The binder covers a surface of the Type 1 pili tip component from Oceanospirillaceae, a surface made of helices bearing both kinds of charge and an acidic stretch of strands and loops. The binder itself is an 86-residue helical minibinder.

Target sequence: MKRLQSLLQEWQNHASQTLDDKEYSVKLSRQDAARINALADLYPKLDSEDIIRELLHIALDEVEASFPYIKGSKVVATDEEGDPIYEDSGLTPRYLQLTREHIKRLKNAANCPEQ

Starting binder: GEEEEEEEEEREELLIKFKASAHLILYNIKNWFEEAKEKGDEKAIKRLEKKLDRFEEEAEEFAEEHGFKRAFRMVKRRVKAIREAQ

Modelled complex:
């Protein structure tokens, strides 16, 4: 319950967030569409697109949190006390790098959409 | 226009760096806790508890400064999990 109330406050705060031109067209199961519509009825300041965007943000955060850390052999930094920070040989660094690369691709597509 | 787009890109890059740094630091701290616990090194455990507290505090300040409240919520969950594994 605390997570949902915190989520609803966050949705209101993100209403002015800048959106990319990229759109995905997806068909939803009848149950998921009904669940989204019910939320929009319960919280009339939110439309269905707002609800979908915030639910997607939450789901992506959870996917990111689920990647396991796999200690690598390489020290990539030291902290203030001189303790060595070992690299992550798991999926998180690659996932974040791919995210960075796709942000660049999305920006380039927005700047040159049909030339 | 273009100034706003540049600021958004800088914020996006900074968010990725925040997530990457927090992930890496927290899992290294978790591994050090596991090692200290296996050795029964109570002094190391106490030192690591303070290190975790300082990290959480610094991450919170950074997240508030840059508006990364959602990302910090994930950091906070991971910190809590490490603490409870003691």
């Amino acid at each position: 319950m605390k997570r949902l109330q915190s989520l609803l406050q966050e949705w209101q705060n993100h209403a002015s967030q800048t959106l990319d031109d990229k759109e995905y067209s997806v068909k939803l199961s009848r149950q998921d569409a009904a669940r989204i519509n019910a939320l929009a009825d319960l919280y009339p300041k939110l439309d269905s697109e707002d609800i979908i965007r915030e639910l997607l943000h939450i789901a992506l955060d959870e996917v990111e949190a689920s990647f396991p850390y796999i200690k690598g052999s390489k020290v990539v930094a030291t902290d203030e006390e001189g303790d060595p920070i070992y690299e992550d040989s798991g999926l998180t660094p690659r996932y974040l790098q791919l995210t960075r690369e796709h942000i660049k691709r999305l920006k380039n597509a927005a700047n040159c959409p049909e030339q | 226009g273009e100034e706003e787009e540049e600021e958004e890109e800088e914020r996006e890059e900074l968010l990725i760096k925040f997530k990457a740094s927090a992930h890496l630091i927290l899992y290294n701290i978790k591994n050090w806790f596991e090692e200290a616990k296996e050795k029964g090194d109570e002094k190391a455990i106490k030192r690591l508890e303070k290190k975790l507290d300082r990290f959480e505090e610094e991450a919170e300040e950074f997240a508030e400064e840059h508006g990364f409240k959602r990302a910090f919520r994930m950091v906070k969950r991971r910190v809590k999990a490490i603490r409870e594994a003691q």

All structures and outcomes here are predictions from a structural model, unverified by experiment. Every substitution is in the binder, and each variant is built on and compared with the running best, initially the starting design.

## Variant 1

Q: Do Leu24Val and Trp32Leu leave binding unchanged?

A: No, predicted binding goes down. On the binder's first helix, Leu24 rests against target Ile85 and Glu87, whereas the shorter valine only grazes Ile85. Leu32 keeps the tryptophan's contact with target Asp83 and Pro84 but loses Ile85. Binder His23 and Tyr27 gain contacts nearby, yet thinner cover over the nonpolar Ile85 may outweigh them.

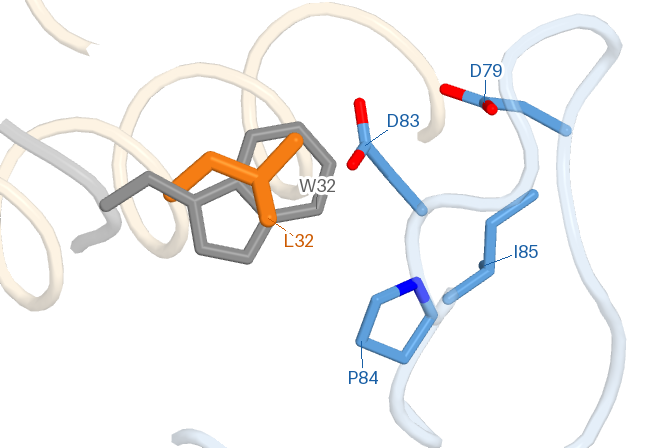
Trp32Leu, with the old side chain in gray, the new in orange, and target Asp79, Asp83, Pro84 and Ile85 in blue. In every panel, a dashed line is a polar contact in that particular model; a bond that most other predictions lack is treated as absent in the text.

## Variant 2

Q: Do Lys51Leu and Arg77Lys make this a better binder?

A: No, the prediction is a far worse one. Lys51, on the second helix, forms salt bridges with target Asp79, Glu81 and Asp83, which leucine cannot do. Lys77, on the third helix, retains the charge that pairs Arg77 with target Glu62. Losing the charge at 51 seems the likelier cause, but the model finds no reliable placement to inspect.

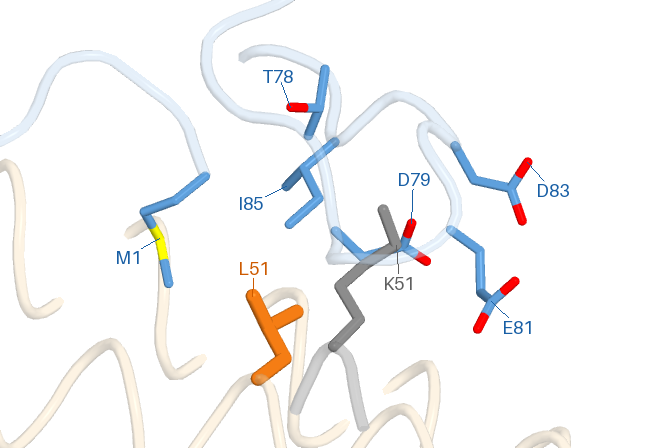
Lys51Leu beside target Asp79, Glu81 and Asp83.

## Variant 3

Q: May I ask whether Leu24Asn and Arg47Gly are bad news for binding?

A: Yes, very bad news, as predicted. Asparagine puts a polar group where leucine meets target Ile85. Glycine removes the second-helix arginine that pairs with target Glu81 and Asp83, and may also loosen that helix. Either could explain why the binder can no longer be placed with confidence.

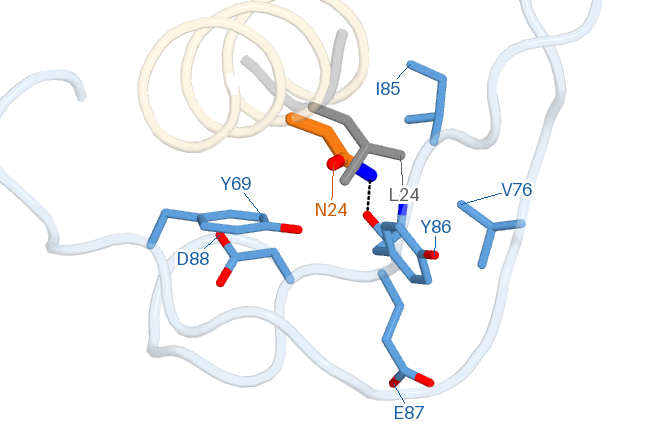
Leu24Asn near target Tyr69, Ile85 and Glu87.

## Variant 4

Q: Do Lys51Arg and Glu58Lys leave binding as it is?

A: No, computed binding falls sharply. Arginine preserves the positive charge facing target Asp79, Glu81 and Asp83, and Lys58, also on the second helix, removes a negative charge near target Glu80. Both look reasonable, but no dependable complex emerges, and the old contacts do not explain why.

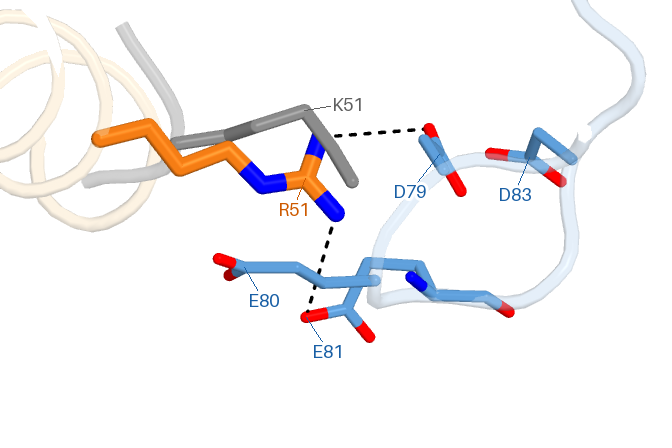
Lys51Arg among target Asp79, Glu80, Glu81 and Asp83.

## Variant 5

Q: Do Trp32Met and Lys69Glu make a better binder?

A: No, it is predicted to be about the same. Methionine keeps contact with target Asp83 but gives up Pro84 and Ile85. On the third helix, binder Lys69 only brushes target Glu10 and Asn13, and glutamate finds no lasting partner. Binder Glu35 gains a salt bridge to target Lys71, while binder Arg70 stops resting against target Asp61. The large ring at 32 appears dispensable. The starting design remains the running best.

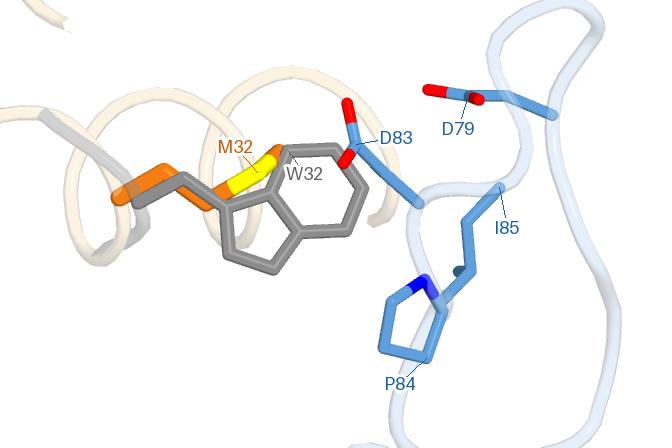
Trp32Met beside target Asp83, Pro84 and Ile85.

## Variant 6

Q: Are Leu24Arg and Trp32Phe bad news for binding?

A: Yes, the model makes them very bad news, and the binder's position becomes uncertain. Arginine might seem suited to target Glu87, but it also brings a long, charged side chain to the nonpolar Ile85. Phenylalanine keeps a ring at 32, though a smaller one. Position 24 is a plausible culprit, without being tested alone here.

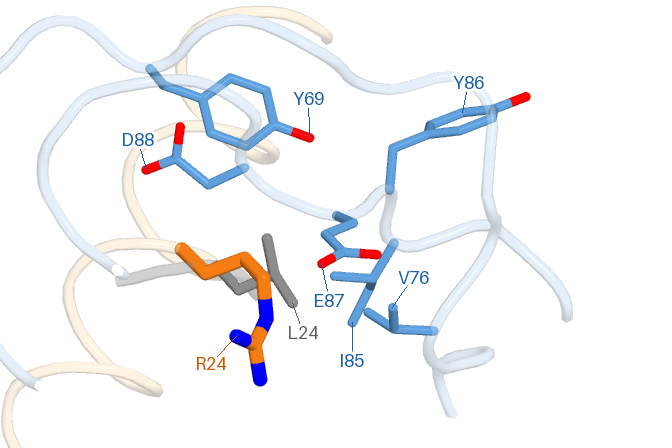
Leu24Arg near target Ile85, Glu87 and Asp88.

## Variant 7

Q: Is binding unchanged by Arg47His and Arg77Tyr?

A: No, modelled binding goes down. Histidine, shorter and mostly neutral, trades the salt bridges to target Glu81 and Asp83 for a hydrogen bond to Glu81. Tyr77 escapes the like charge of target Arg3 but loses the bridge to Glu62. The bridge from binder Glu9 to target Lys107 also disappears. Weaker charge pairing probably accounts for the decline.

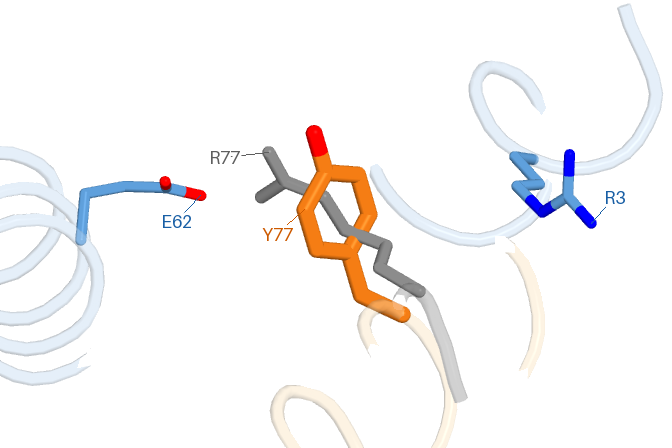
Arg77Tyr with target Arg3 and Glu62.

## Variant 8

Q: Do Asn28Gln and Arg70Ser improve the binder?

A: No, it is predicted to be much worse, with no trustworthy binding arrangement. Asn28, on the first helix, lies against target Ile85 and hydrogen-bonds to Tyr69 and the backbone of Tyr86; glutamine's extra carbon may spoil that geometry. Arg70, on the third helix, engages target Glu54, His57 and Asp61, a span serine is too short to cover.

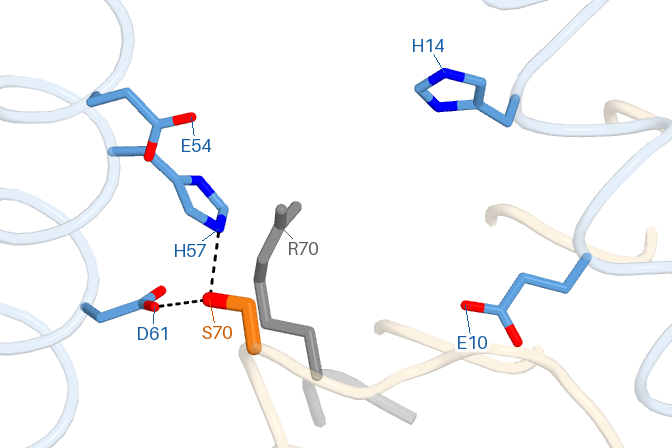
Arg70Ser facing target Glu54, His57 and Asp61.

## Variant 9

Q: If you don't mind my asking, are Leu24Tyr and Lys69Ala bad news for binding?

A: Yes, severely so in the prediction, which yields no convincing complex. Binder Lys69 has little contact to lose, and its replacement is tolerated in variant 5. Suspicion therefore falls on Tyr24, whose rigid ring may not fit the leucine's place against target Ile85 and Glu87.

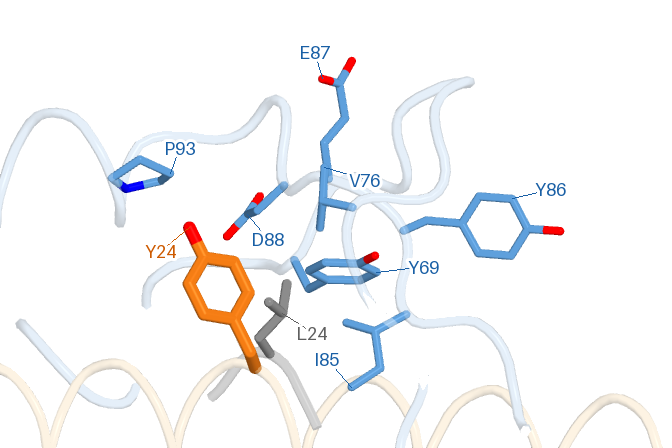
Leu24Tyr near target Tyr69, Ile85 and Glu87.

## Variant 10

Q: Do Tyr27Ile and Arg77Glu leave binding unchanged?

A: No, binding is expected to drop. On the first helix, Ile27 leans on target Tyr69 just as the tyrosine does. Glu77 reverses a charge, loses the salt bridge to target Glu62 and makes only glancing contact with target Lys2 and Arg3. That lost bridge, shared with variant 7, is the more apparent explanation.

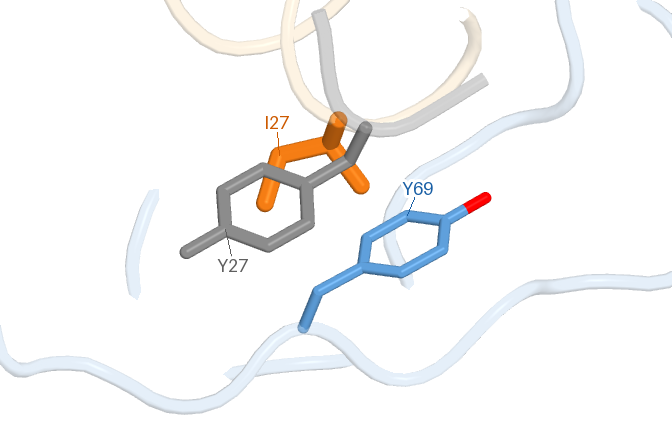
Tyr27Ile beside target Tyr69.

## Variant 11

Q: Do Glu13Asn and Glu58Ser make this a better binder?

A: No, a worse one by prediction. Glu13, on the first helix, lies along target Arg100 and pairs with its charge, while the shorter, neutral asparagine scarcely reaches it. Ser58 removes the like charge near target Glu80 without adding a stable contact, and binder Arg70 no longer rests against target Asp61. Any relief at 58 seems too small to cover these losses.

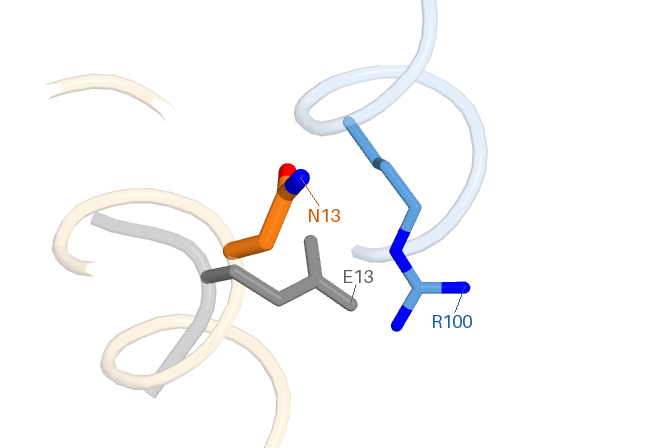
Glu13Asn beside target Arg100.

## Variant 12

Q: May I ask whether Glu9Asp and His23Lys are bad news for binding?

A: No, they are predicted to be good news. Both lie on the first helix. Asp9 preserves the glutamate's contact and salt bridge with target Lys107. His23 touches target Asp88 and Thr92, hydrogen-bonding to Asp88; lysine instead hydrogen-bonds to Thr92 and the backbone of target Glu64 and Phe67. Its flexible, amine-tipped chain suits backbone oxygens. Binder Leu24 also gains contact with target Tyr69. The contacts point toward Lys23, though neither substitution is isolated. Both enter the running best.

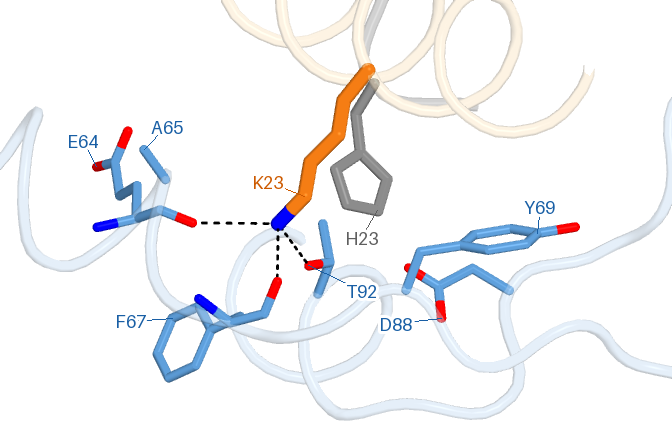
His23Lys among target Glu64, Phe67, Asp88 and Thr92.

## Variant 13

Q: Does Lys17Asp leave binding unchanged?

A: No, predicted binding goes up. Lys17, on the first helix, makes faint contact with target Arg100, which carries the same charge. Aspartate forms a salt bridge there, joining binder Glu13. This substitution stands alone, so the gain is its own, probably from turning repulsion into attraction. It comes despite binder Arg73 now lying near the like-charged target Arg3. Asp17 is carried forward.

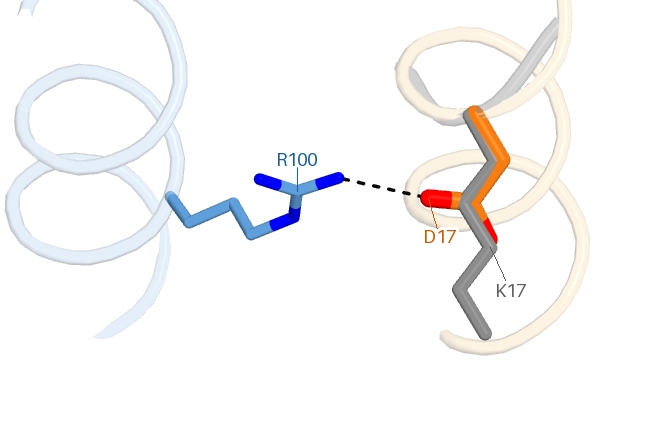
Lys17Asp beside target Arg100.

## Variant 14

Q: Do Asp17Phe and Asn28Asp make a better binder?

A: No, the model predicts a far worse one and cannot settle on how it sits. Phenylalanine forfeits the new bridge to target Arg100. Aspartate matches asparagine's size but lacks its hydrogen-bond donor, and brings negative charge to an already acidic region around target Tyr86. Both could contribute.

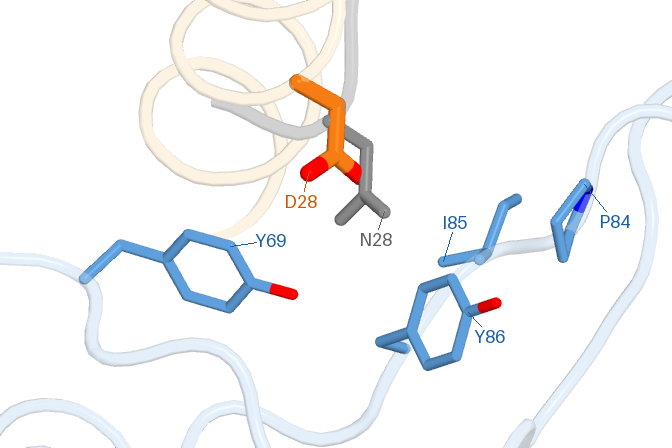
Asn28Asp near target Tyr69, Ile85 and Tyr86.

## Variant 15

Q: Is Leu24Phe bad news for binding?

A: Yes, computed binding suffers greatly. Leucine nestles among target Tyr69, Ile85 and Glu87. Phenylalanine stays against only Ile85, with a backbone hydrogen bond to Tyr69. Binder Lys19, Ala20 and Lys23 gain contacts, but binder Asn28 loses its hydrogen bond to target Tyr69, and binder Glu12 its bridge to target Lys107. The ring seems to shift the whole helix, suggesting that shape matters here as well as nonpolar character.

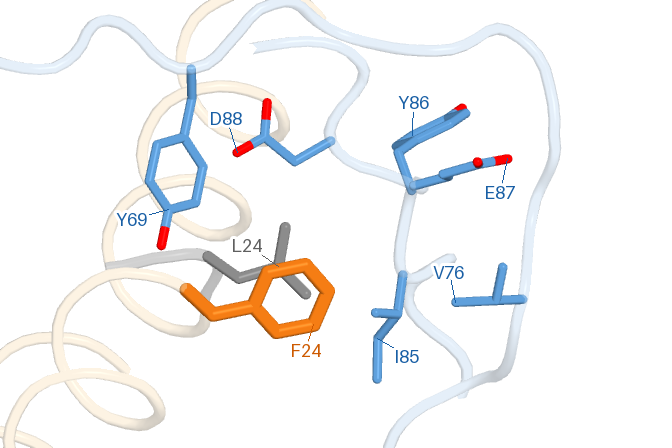
Leu24Phe among target Tyr69, Ile85 and Glu87.

## Variant 16

Q: Do Tyr27Gly and Trp32Met leave binding unchanged?

A: No, modelled binding rises. Glycine gives up nearly all contact with target Tyr69, and methionine again touches Asp83 without Pro84 or Ile85. Binder Lys23 now also lies against target Thr92. Removing bulk may let the helix seat more closely, but the contacts explain little, and neither substitution is tested alone. Both join the running best.

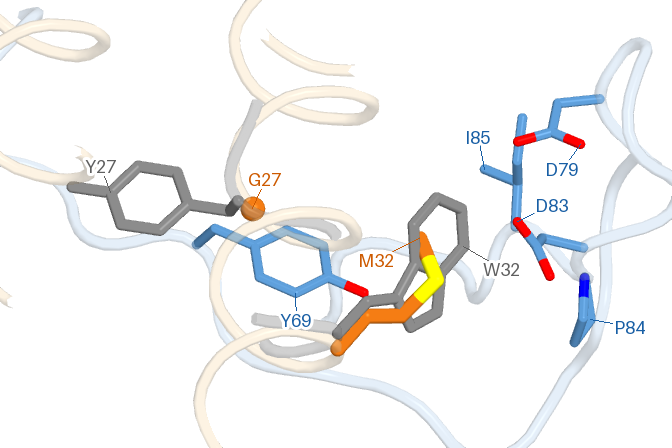
Trp32Met and Tyr27Gly with target Tyr69, Asp83, Pro84 and Ile85.

## The overall best

Variant 16 is the best design, carrying Glu9Asp, Lys17Asp, His23Lys, Tyr27Gly and Trp32Met. It is predicted to bind far better than the starting design, and its interface is modelled with confidence.

Final binder: GEEEEEEEDEREELLIDFKASAKLILGNIKNMFEEAKEKGDEKAIKRLEKKLDRFEEEAEEFAEEHGFKRAFRMVKRRVKAIREAQ

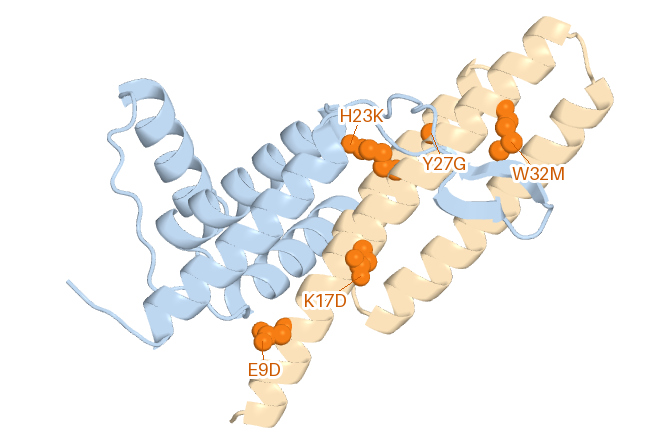
The whole final complex, with the target in pale blue, the binder in pale orange, and side chains that differ from the start as orange spheres.

## What this target wants

The predictions favor acidic side chains facing the target's basic helix: binder positions 9 and 12 toward Lys107, and 13 and 17 toward Arg100, with Ile16 against target Leu96 and Arg100. Asp17 is the one improvement demonstrated alone.

Further along the first helix, they favor lysine at 23, reaching target Thr92 and nearby backbone, leucine at 24 against target Tyr69, Ile85 and Glu87, and asparagine at 28 for its hydrogen bonds. Every variant altering 24 or 28 fares worse, though only Leu24Phe is isolated. Positions 27 and 32 need no aromatic ring, and glycine with methionine is preferred there.

Against the target's acidic patches, the predictions favor keeping binder Arg47, Lys51 and Arg54 around Asp79, Glu81 and Asp83, and binder Arg70 and Arg77 near Asp61 and Glu62. They argue against stripping these charges, placing a positive charge at 17, or putting a ring at 24. Even conservative swaps at 28 and 51 appear only in variants with much weaker predicted binding, so those positions are best left as they are.